# Shaping a nanobody against a DUF3168 protein

The starting design was a 125-residue nanobody (VHH) with no well-defined position on its target, a DUF3168 domain-containing protein from Mycoplasmatota. None of these binders was made or tested, and all structures and outcomes are predictions.

Target, possibly one domain of the full protein: MGTKERLTYVYGLLNQVLPGHVHYALYVTDNAEPPFIVYQELSKNPKIYADDSYLVKQVTIQITLVTKTKDTTIESSLEEVLQNAGIDFRMISEYSVIDTGIYRVYEIKMEEIKNEQ

Starting design: DVQLVESGGGSVQAGGSLRLSCAASGKTLRDYTVGWFRQAPGKEREGVAAGNFEAGRTYYADSVKGRFTVSLDNAENTVYLQMNSLKPEDTALYYCAAGMMAVLKGRIVPINAYWGQGTQVTVSS

Co-folded model of the target and the binder:
């Protein structure tokens, strides 16, 4: 699964949680109100090698849920969508931003398998 | 972890130009949103420019739009801030940050970012 296909797949999962409020990377808005989700692919790291080339990369994607106030219903919906998709995830921080809301940050790990003939 | 090192600061007369550099080790900057922030004495830190070069997206604060340009040299793993037509009010300690960022109501908000130690820019009239 290449980068475009992976990001499209993740978008589709997140869009189940907050339809129409999912954005990739640098999200620019004058008037957006929470809730919304921003996600970004942070890194690809080689994980498994064969004959001086790699077969599997580990991909880290950061997902940030922003809500005006603490909203455990949306949080549970997001976590359930990831769990049902079999995606390894971890909540790494949660904090308040003045005049914006609550930021809840997840990291997910996905693998990209390279086939060589 | 990402380690960021800014350079290129200095003193310049109003109307002049400087180019700041943000070099990274440990991680590839193309995979992050990279932002430039500045803080003058007695003022709150403000974001002036941000870019996500993989997504092809940039943003500039109104106070610097048209004068500042953010760019990436992927081969050198370095982000630049080109600052033209500098004004005394641009005097500040400039920081780069890498991570996730949003622009909310015209304000660049860093999310879980790594920060450099800063480089001083002084613009004399």
């Amino acid at each position: 699964m290449g980068t475009k296909e992976r990001l499209t797949y993740v978008y589709g999962l997140l869009n189940q949680v907050l339809p129409g409020h999912v954005h990739y990377a640098l999200y620019v808005t004058d008037n957006a109100e929470p809730p919304f989700i921003v996600y970004q692919e942070l890194s690809k790291n080689p994980k498994i090698y064969a004959d001086d080339s790699y077969l599997v990369k580990q991909v880290t994607i950061q997902i940030t849920l922003v809500t005006k106030t603490k909203d455990t219903t949306i949080e549970s919906s997001l976590e359930e969508v990831l769990q049902n998709a079999g995606i390894d995830f971890r909540m790494i921080s949660e904090y308040s931003v003045i005049d914006t809301g609550i930021y809840r940050v997840y990291e997910i790990k996905m693998e990209e398998i390279k086939n060589e003939q | 972890d990402v380690q960021l090192v800014e350079s290129g600061g200095g003193s310049v007369q109003a109307g002049g130009s400087l180019r700041l550099s943000c070099a990274a080790s440990g991680k590839t900057l193309r995979d992050y949103t990279v932002g430039w922030f500045r803080q003058a004495p007695g003022k709150e830190r403000e974001g002036v420019a941000a870019g996500n070069f993989e997504a092809g997206r940039t943003y500039y604060a109104d106070s610097v739009k048209g004068r500042f340009t953010v760019s990436l040299d992927n081969a050198e793993n370095t982000v630049y801030l080109q600052m033209n037509s500098l004004k005394p009010e641009d005097t500040a300690l400039y920081y780069c940050a890498a991570g996730m960022m949003a622009v909310l109501k015209g304000r660049i908000v860093p999310i879980n970012a790594y920060w450099g130690q800063g480089t001083q820019v002084t613009v004399s009239s």

Numbering is sequential along each chain, rather than by an antibody scheme. Every mutation was in the binder, and each candidate was built on and compared with the best so far, called the working design.

## CDR2 and a CDR3 proline

The first candidate carried A50R in CDR2, which was expected to weaken the complex. A long, charged side chain replaced a methyl group, but neither version had a dependable pose, so contacts could not explain the result.

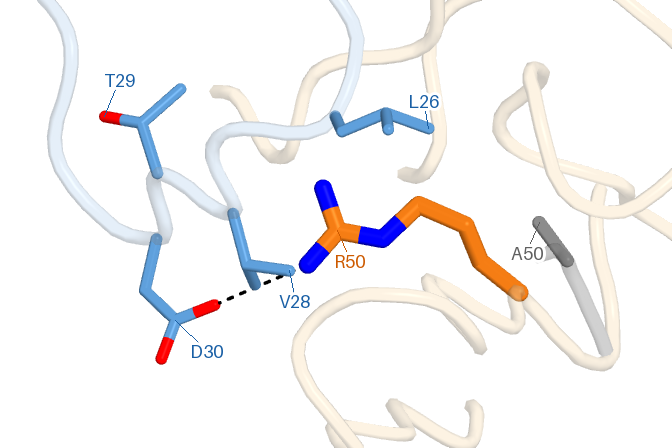
A50R near target L26, V28, T29 and D30, with the old side chain in gray, the new one in orange and target residues in blue. The close-ups each come from a single predicted structure, whose polar contacts are dashed; the text counts only contacts that most of the models share.

I'd call N52D in CDR2, paired with P110Y in CDR3, a predicted loser for binding. One added a negative charge and the other removed a proline's backbone restraint. The binder remained unplaced, and their effects could not be separated.

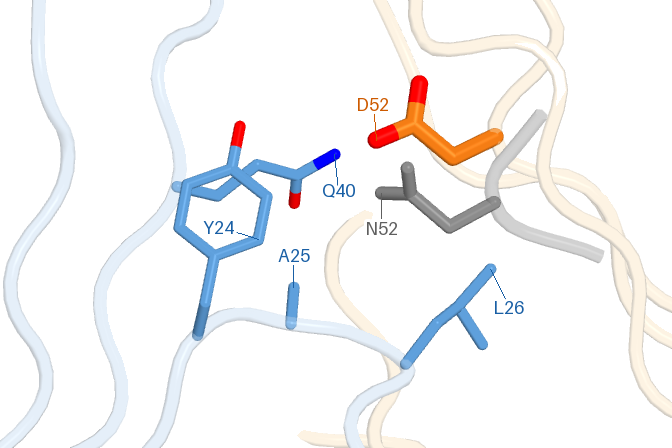
N52D with target Y24, A25, L26 and Q40.

With R57W in CDR2, modelled association was disfavored relative to the working design. Tryptophan offered a broad ring in place of a flexible, positive side chain, but no clear interface emerged.

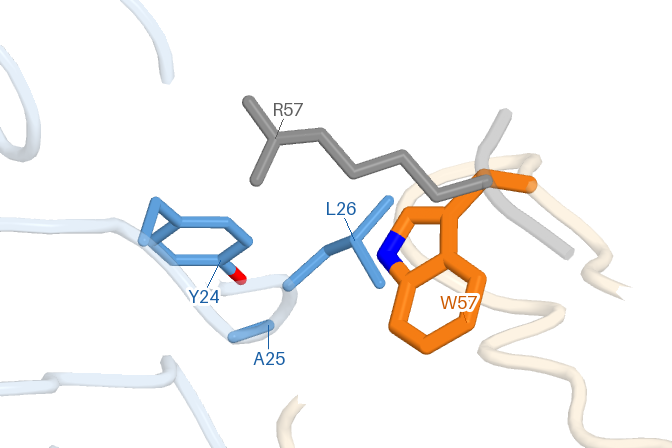
R57W beside target Y24, A25 and L26.

Owing to R57Y, the predicted complex weakened. A smaller aromatic with a hydroxyl also left the pose unresolved, and R57 stayed.

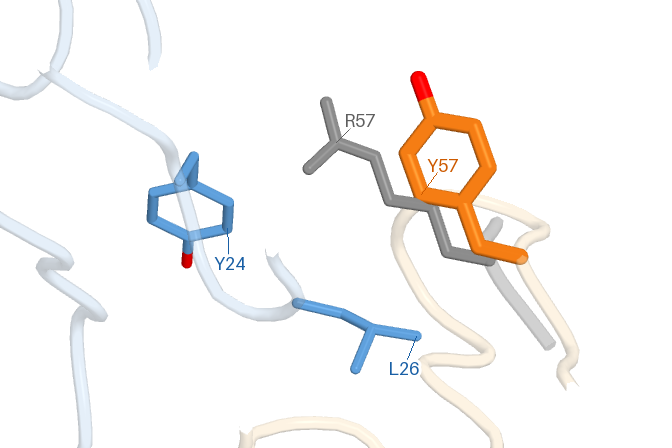
R57Y beside target Y24 and L26.

## The start of CDR3 and the end of CDR1

Given M100F in CDR3, computed binding dropped. The mutation exchanged a pliable hydrophobic chain for a rigid ring, with no reliable contacts to compare on either side.

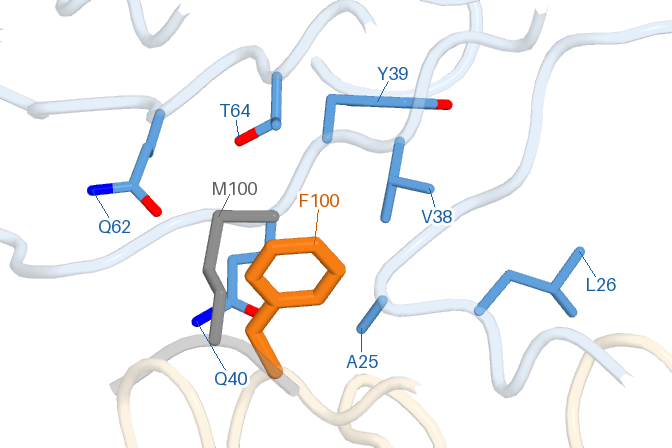
M100F among target A25, L26, V38, Y39, Q40, Q62 and T64.

Y32F in CDR1, together with A50Y in CDR2, was expected to weaken the complex. The pair removed a hydroxyl at one site and added bulk at the other. Placement stayed uncertain, and neither mutation could be blamed alone.

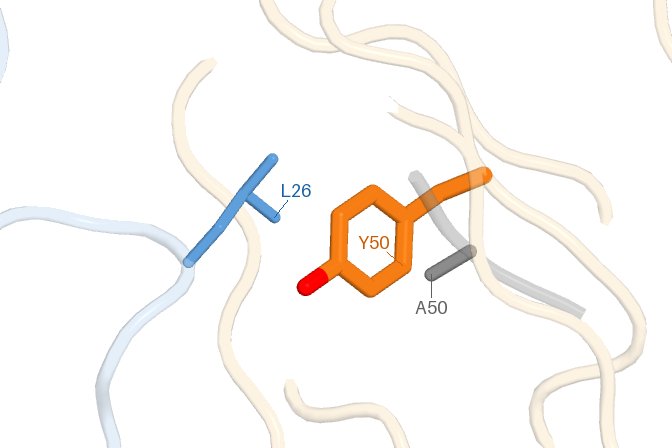
A50Y near target L26.

I'd count T33M in CDR1 as a loss for predicted binding. Methionine was longer than threonine and lacked its hydroxyl, but without a settled pose the cause remained open.

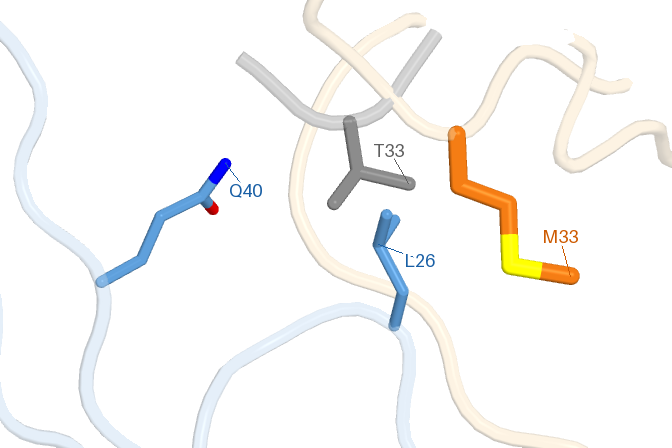
T33M with target L26 and Q40.

With G99N in CDR3, modelled association was strongly favored over the working design. A well-defined pose appeared, in which N99 hydrogen-bonded to target Q62 and used its backbone to bond to target Q40. An amide is a natural partner for glutamine, since both can donate and accept hydrogen bonds. Replacing glycine may also have steadied the loop. This candidate became the working design.

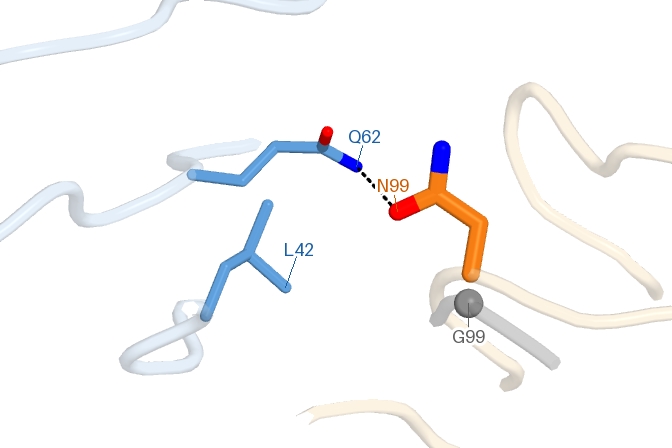
G99N with target L42 and Q62.

Owing to T33D, the predicted complex weakened greatly. T33 had packed against target L26 and hydrogen-bonded to target Q40, whereas D33 left the binder without a reliable pose. Threonine's methyl and hydroxyl seemed to suit this mixed site, and both aspartate and the earlier methionine lacked that compact combination.

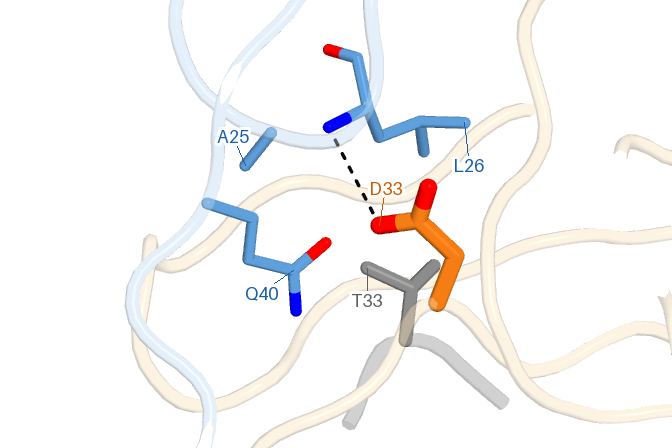
T33D among target A25, L26 and Q40.

## The flanks of CDR3 and position 50

Given V109D and I111E in CDR3, computed binding dropped sharply. V109 had rested on target Y103, and I111 on target T64 and Y103. With both made acidic, the pose was no longer defined. Burying carboxylates against an aromatic surface was probably costly, though the share of each was unknown.

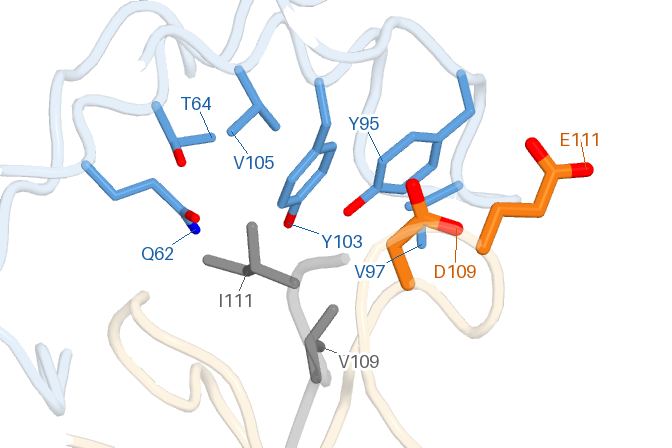
V109D and I111E, laid onto the working design's pose, with target Q62, T64, Y95, V97, Y103 and V105.

M100F combined with M101N was expected to weaken the complex severely. M100 had lain across target V38, Y39, Q40 and Q62, while M101 only grazed target A25, L26 and Y27. The candidate had no dependable pose. Phenylalanine's earlier showing made it a suspect, but M101N was never tried alone.

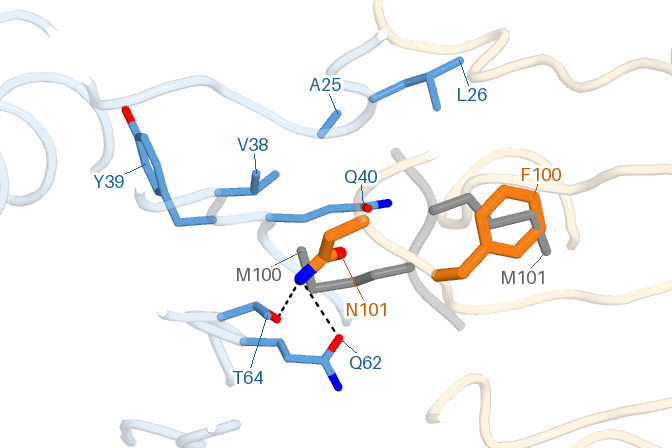
M100F and M101N among target A25, L26, V38, Y39, Q40, Q62 and T64.

I'd call A50F a heavy loser for predicted binding. A50 had just brushed target L26, and with F50 the binder's placement became uncertain. A light contact need not mean spare room. Crowding would also fit the earlier candidates bearing arginine or tyrosine here.

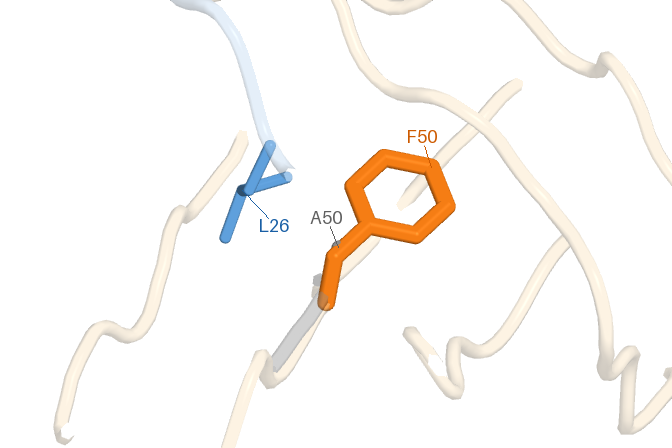
A50F, laid onto the working design's pose, next to target L26.

## The middle of CDR3 and position 57

With A102I in CDR3, modelled association was far more favorable than for the working design. Alanine had made only slight contact with target Y27, whereas isoleucine packed against target Y27, F36, V38 and Y103. Its branched hydrocarbon apparently filled a hydrophobic pocket that alanine left largely empty. Meanwhile, binder N52 traded its hydrogen bond to target Q40 for one to the backbone of target A25. A102I joined G99N in the working design.

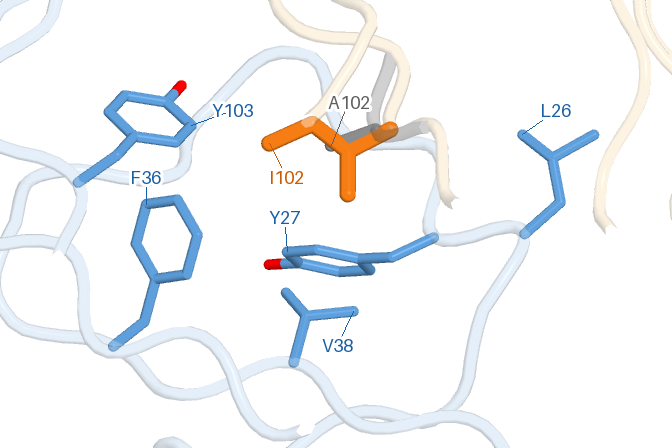
A102I among target L26, Y27, F36, V38 and Y103.

Owing to V103I, the predicted complex weakened. Binder V103 had formed backbone-to-backbone hydrogen bonds with target Y27 and T29 and packed on target V28. I103 lost these and touched target L26 instead, while binder Y59 also lost contact with V28. One extra carbon seemed enough to disturb the strand-like pairing.

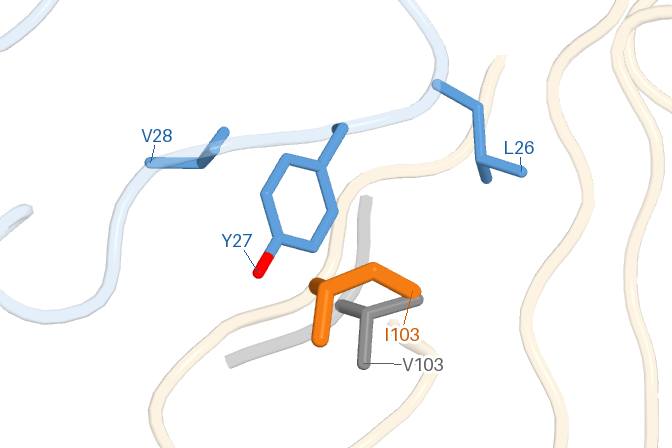
V103I beside target L26, Y27 and V28.

Given R57E, computed binding fell. R57 had hydrogen-bonded to the backbone of target Y24 and lain against target L26, while E57 packed on target Y27.

The surrounding contacts rearranged too. Binder T58 and Y59 engaged target Y27, and binder M100 reached target A25. However, the binder lost packing between its N52 and target A25, its Y59 and target V28, and its I102 and target Y27. Arginine's long reach and hydrogen-bond donors probably suited this edge, a combination that glutamate, tryptophan and tyrosine did not reproduce.

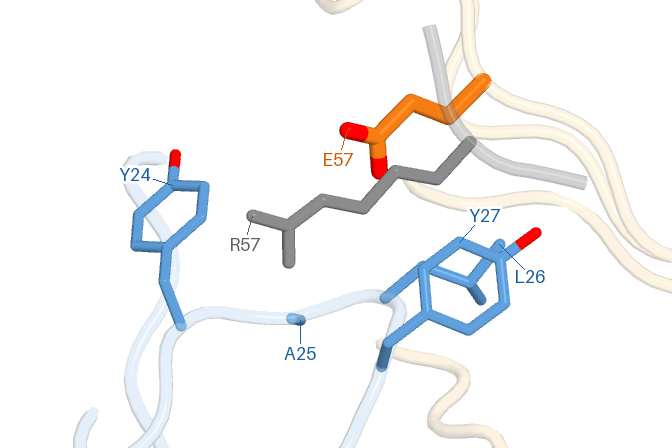
R57E with target Y24, A25, L26 and Y27.

M100Q was expected to leave the complex about as strong as before. Of methionine's packing against target V38, Y39, Q40 and Q62, glutamine kept only V38, but it added hydrogen bonds to that residue's backbone and to target Q62 and T64. Binder N99 regained a backbone bond to target Q40, and binder R107 bonded to the backbone of target I98. Binder N52 lost its bond to target A25.

Polar bonds apparently offset the lost packing, suggesting that this site accepted a flexible chain of either kind more readily than a ring. The working design kept M100.

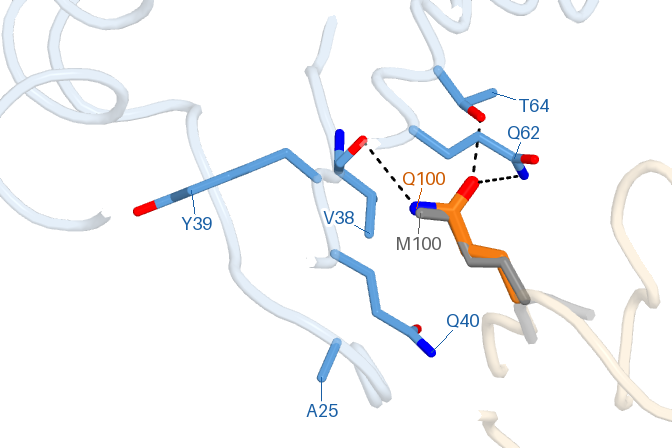
M100Q among target A25, V38, Y39, Q40, Q62 and T64.

## CDR1 and CDR3 along the target's strands

I'd call D31T in CDR1, paired with N112L in CDR3, a predicted winner for binding. T31 kept aspartate's backbone bond to target Q40 and its packing on target L42, gave up contact with target S43, and added a hydrogen bond to L42's backbone. L112 exchanged asparagine's backbone bond to target Y95 for packing across target I92, S93, Y95 and V105, a largely hydrophobic patch suited to leucine.

Elsewhere, binder T33 regained contact with target L26, and the backbone of binder N99 bonded to target Q40. Binder N52 switched back from target A25 to Q40. Neither mutation could be credited alone, and both entered the working design.

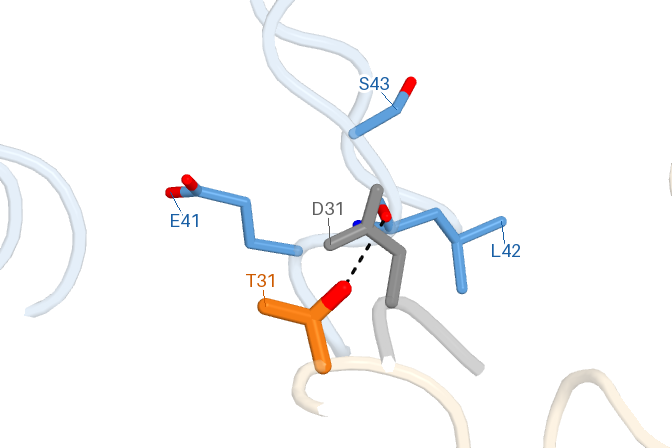
D31T beside target E41, L42 and S43.

With I102F, modelled association was strongly disfavored relative to the working design. Phenylalanine still touched target Y27, F36 and Y103 but missed target V38. The binder also lost the hydrogen bonds from its N99 to target Q62 and from its R107 to the backbone of target I98, along with the packing of its L104 on target T100.

A new salt bridge between binder K105 and target E33 did not compensate. The pocket seemed to need more than alanine, yet a rigid ring probably displaced the loop. I102 stayed.

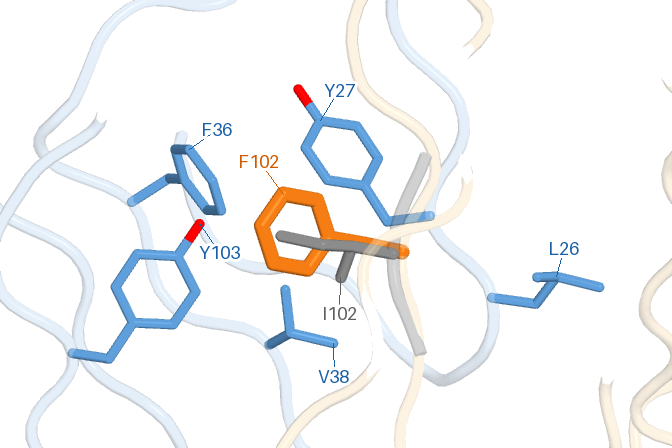
I102F among target L26, Y27, F36, V38 and Y103.

## The whole interface

The best design overall carried D31T, G99N, A102I and N112L. It had a well-defined modelled interface and was predicted to bind far better than the starting design.

Final design: DVQLVESGGGSVQAGGSLRLSCAASGKTLRTYTVGWFRQAPGKEREGVAAGNFEAGRTYYADSVKGRFTVSLDNAENTVYLQMNSLKPEDTALYYCAANMMIVLKGRIVPILAYWGQGTQVTVSS

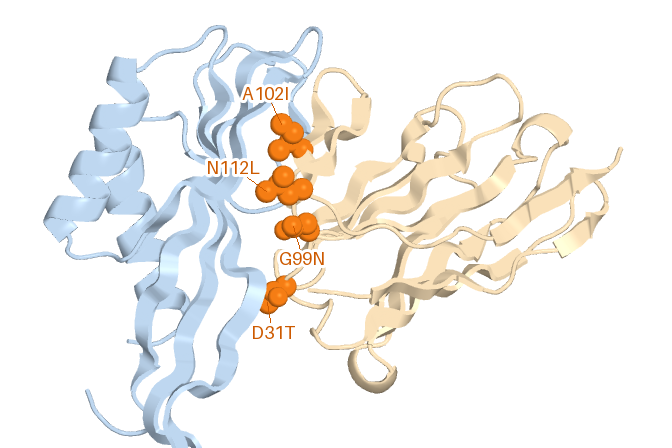
The final complex, with the target in pale blue, the binder in pale orange and side chains that differ from the start as orange spheres.

## What the target wants from a binder

The predictions favored a polar center surrounded by closely fitted hydrophobic contacts. In the center, target Q40 and Q62 called for hydrogen-bond partners, supplied by binder N99, T33 and N52 and the backbone of T31. Binder position 100 accepted flexible methionine or glutamine.

The target pocket of Y27, F36, V38 and Y103 favored isoleucine at binder position 102, with valine at 103 preserving backbone pairing to target Y27 and T29. Binder V109 and I111 covered target Y103, and L112, favored in combination with T31, covered the patch around target Y95. Along target Y24 to L26, the models preferred a small alanine at binder position 50 and a long arginine at 57.

The binder changes to avoid, by these predictions, were bulk at 50, aromatic rings at 57, 100 or 102, and even a modest enlargement at 103. Methionine at 33 was also disfavored, as were acidic side chains at 33, at 57, or at 109 and 111 together.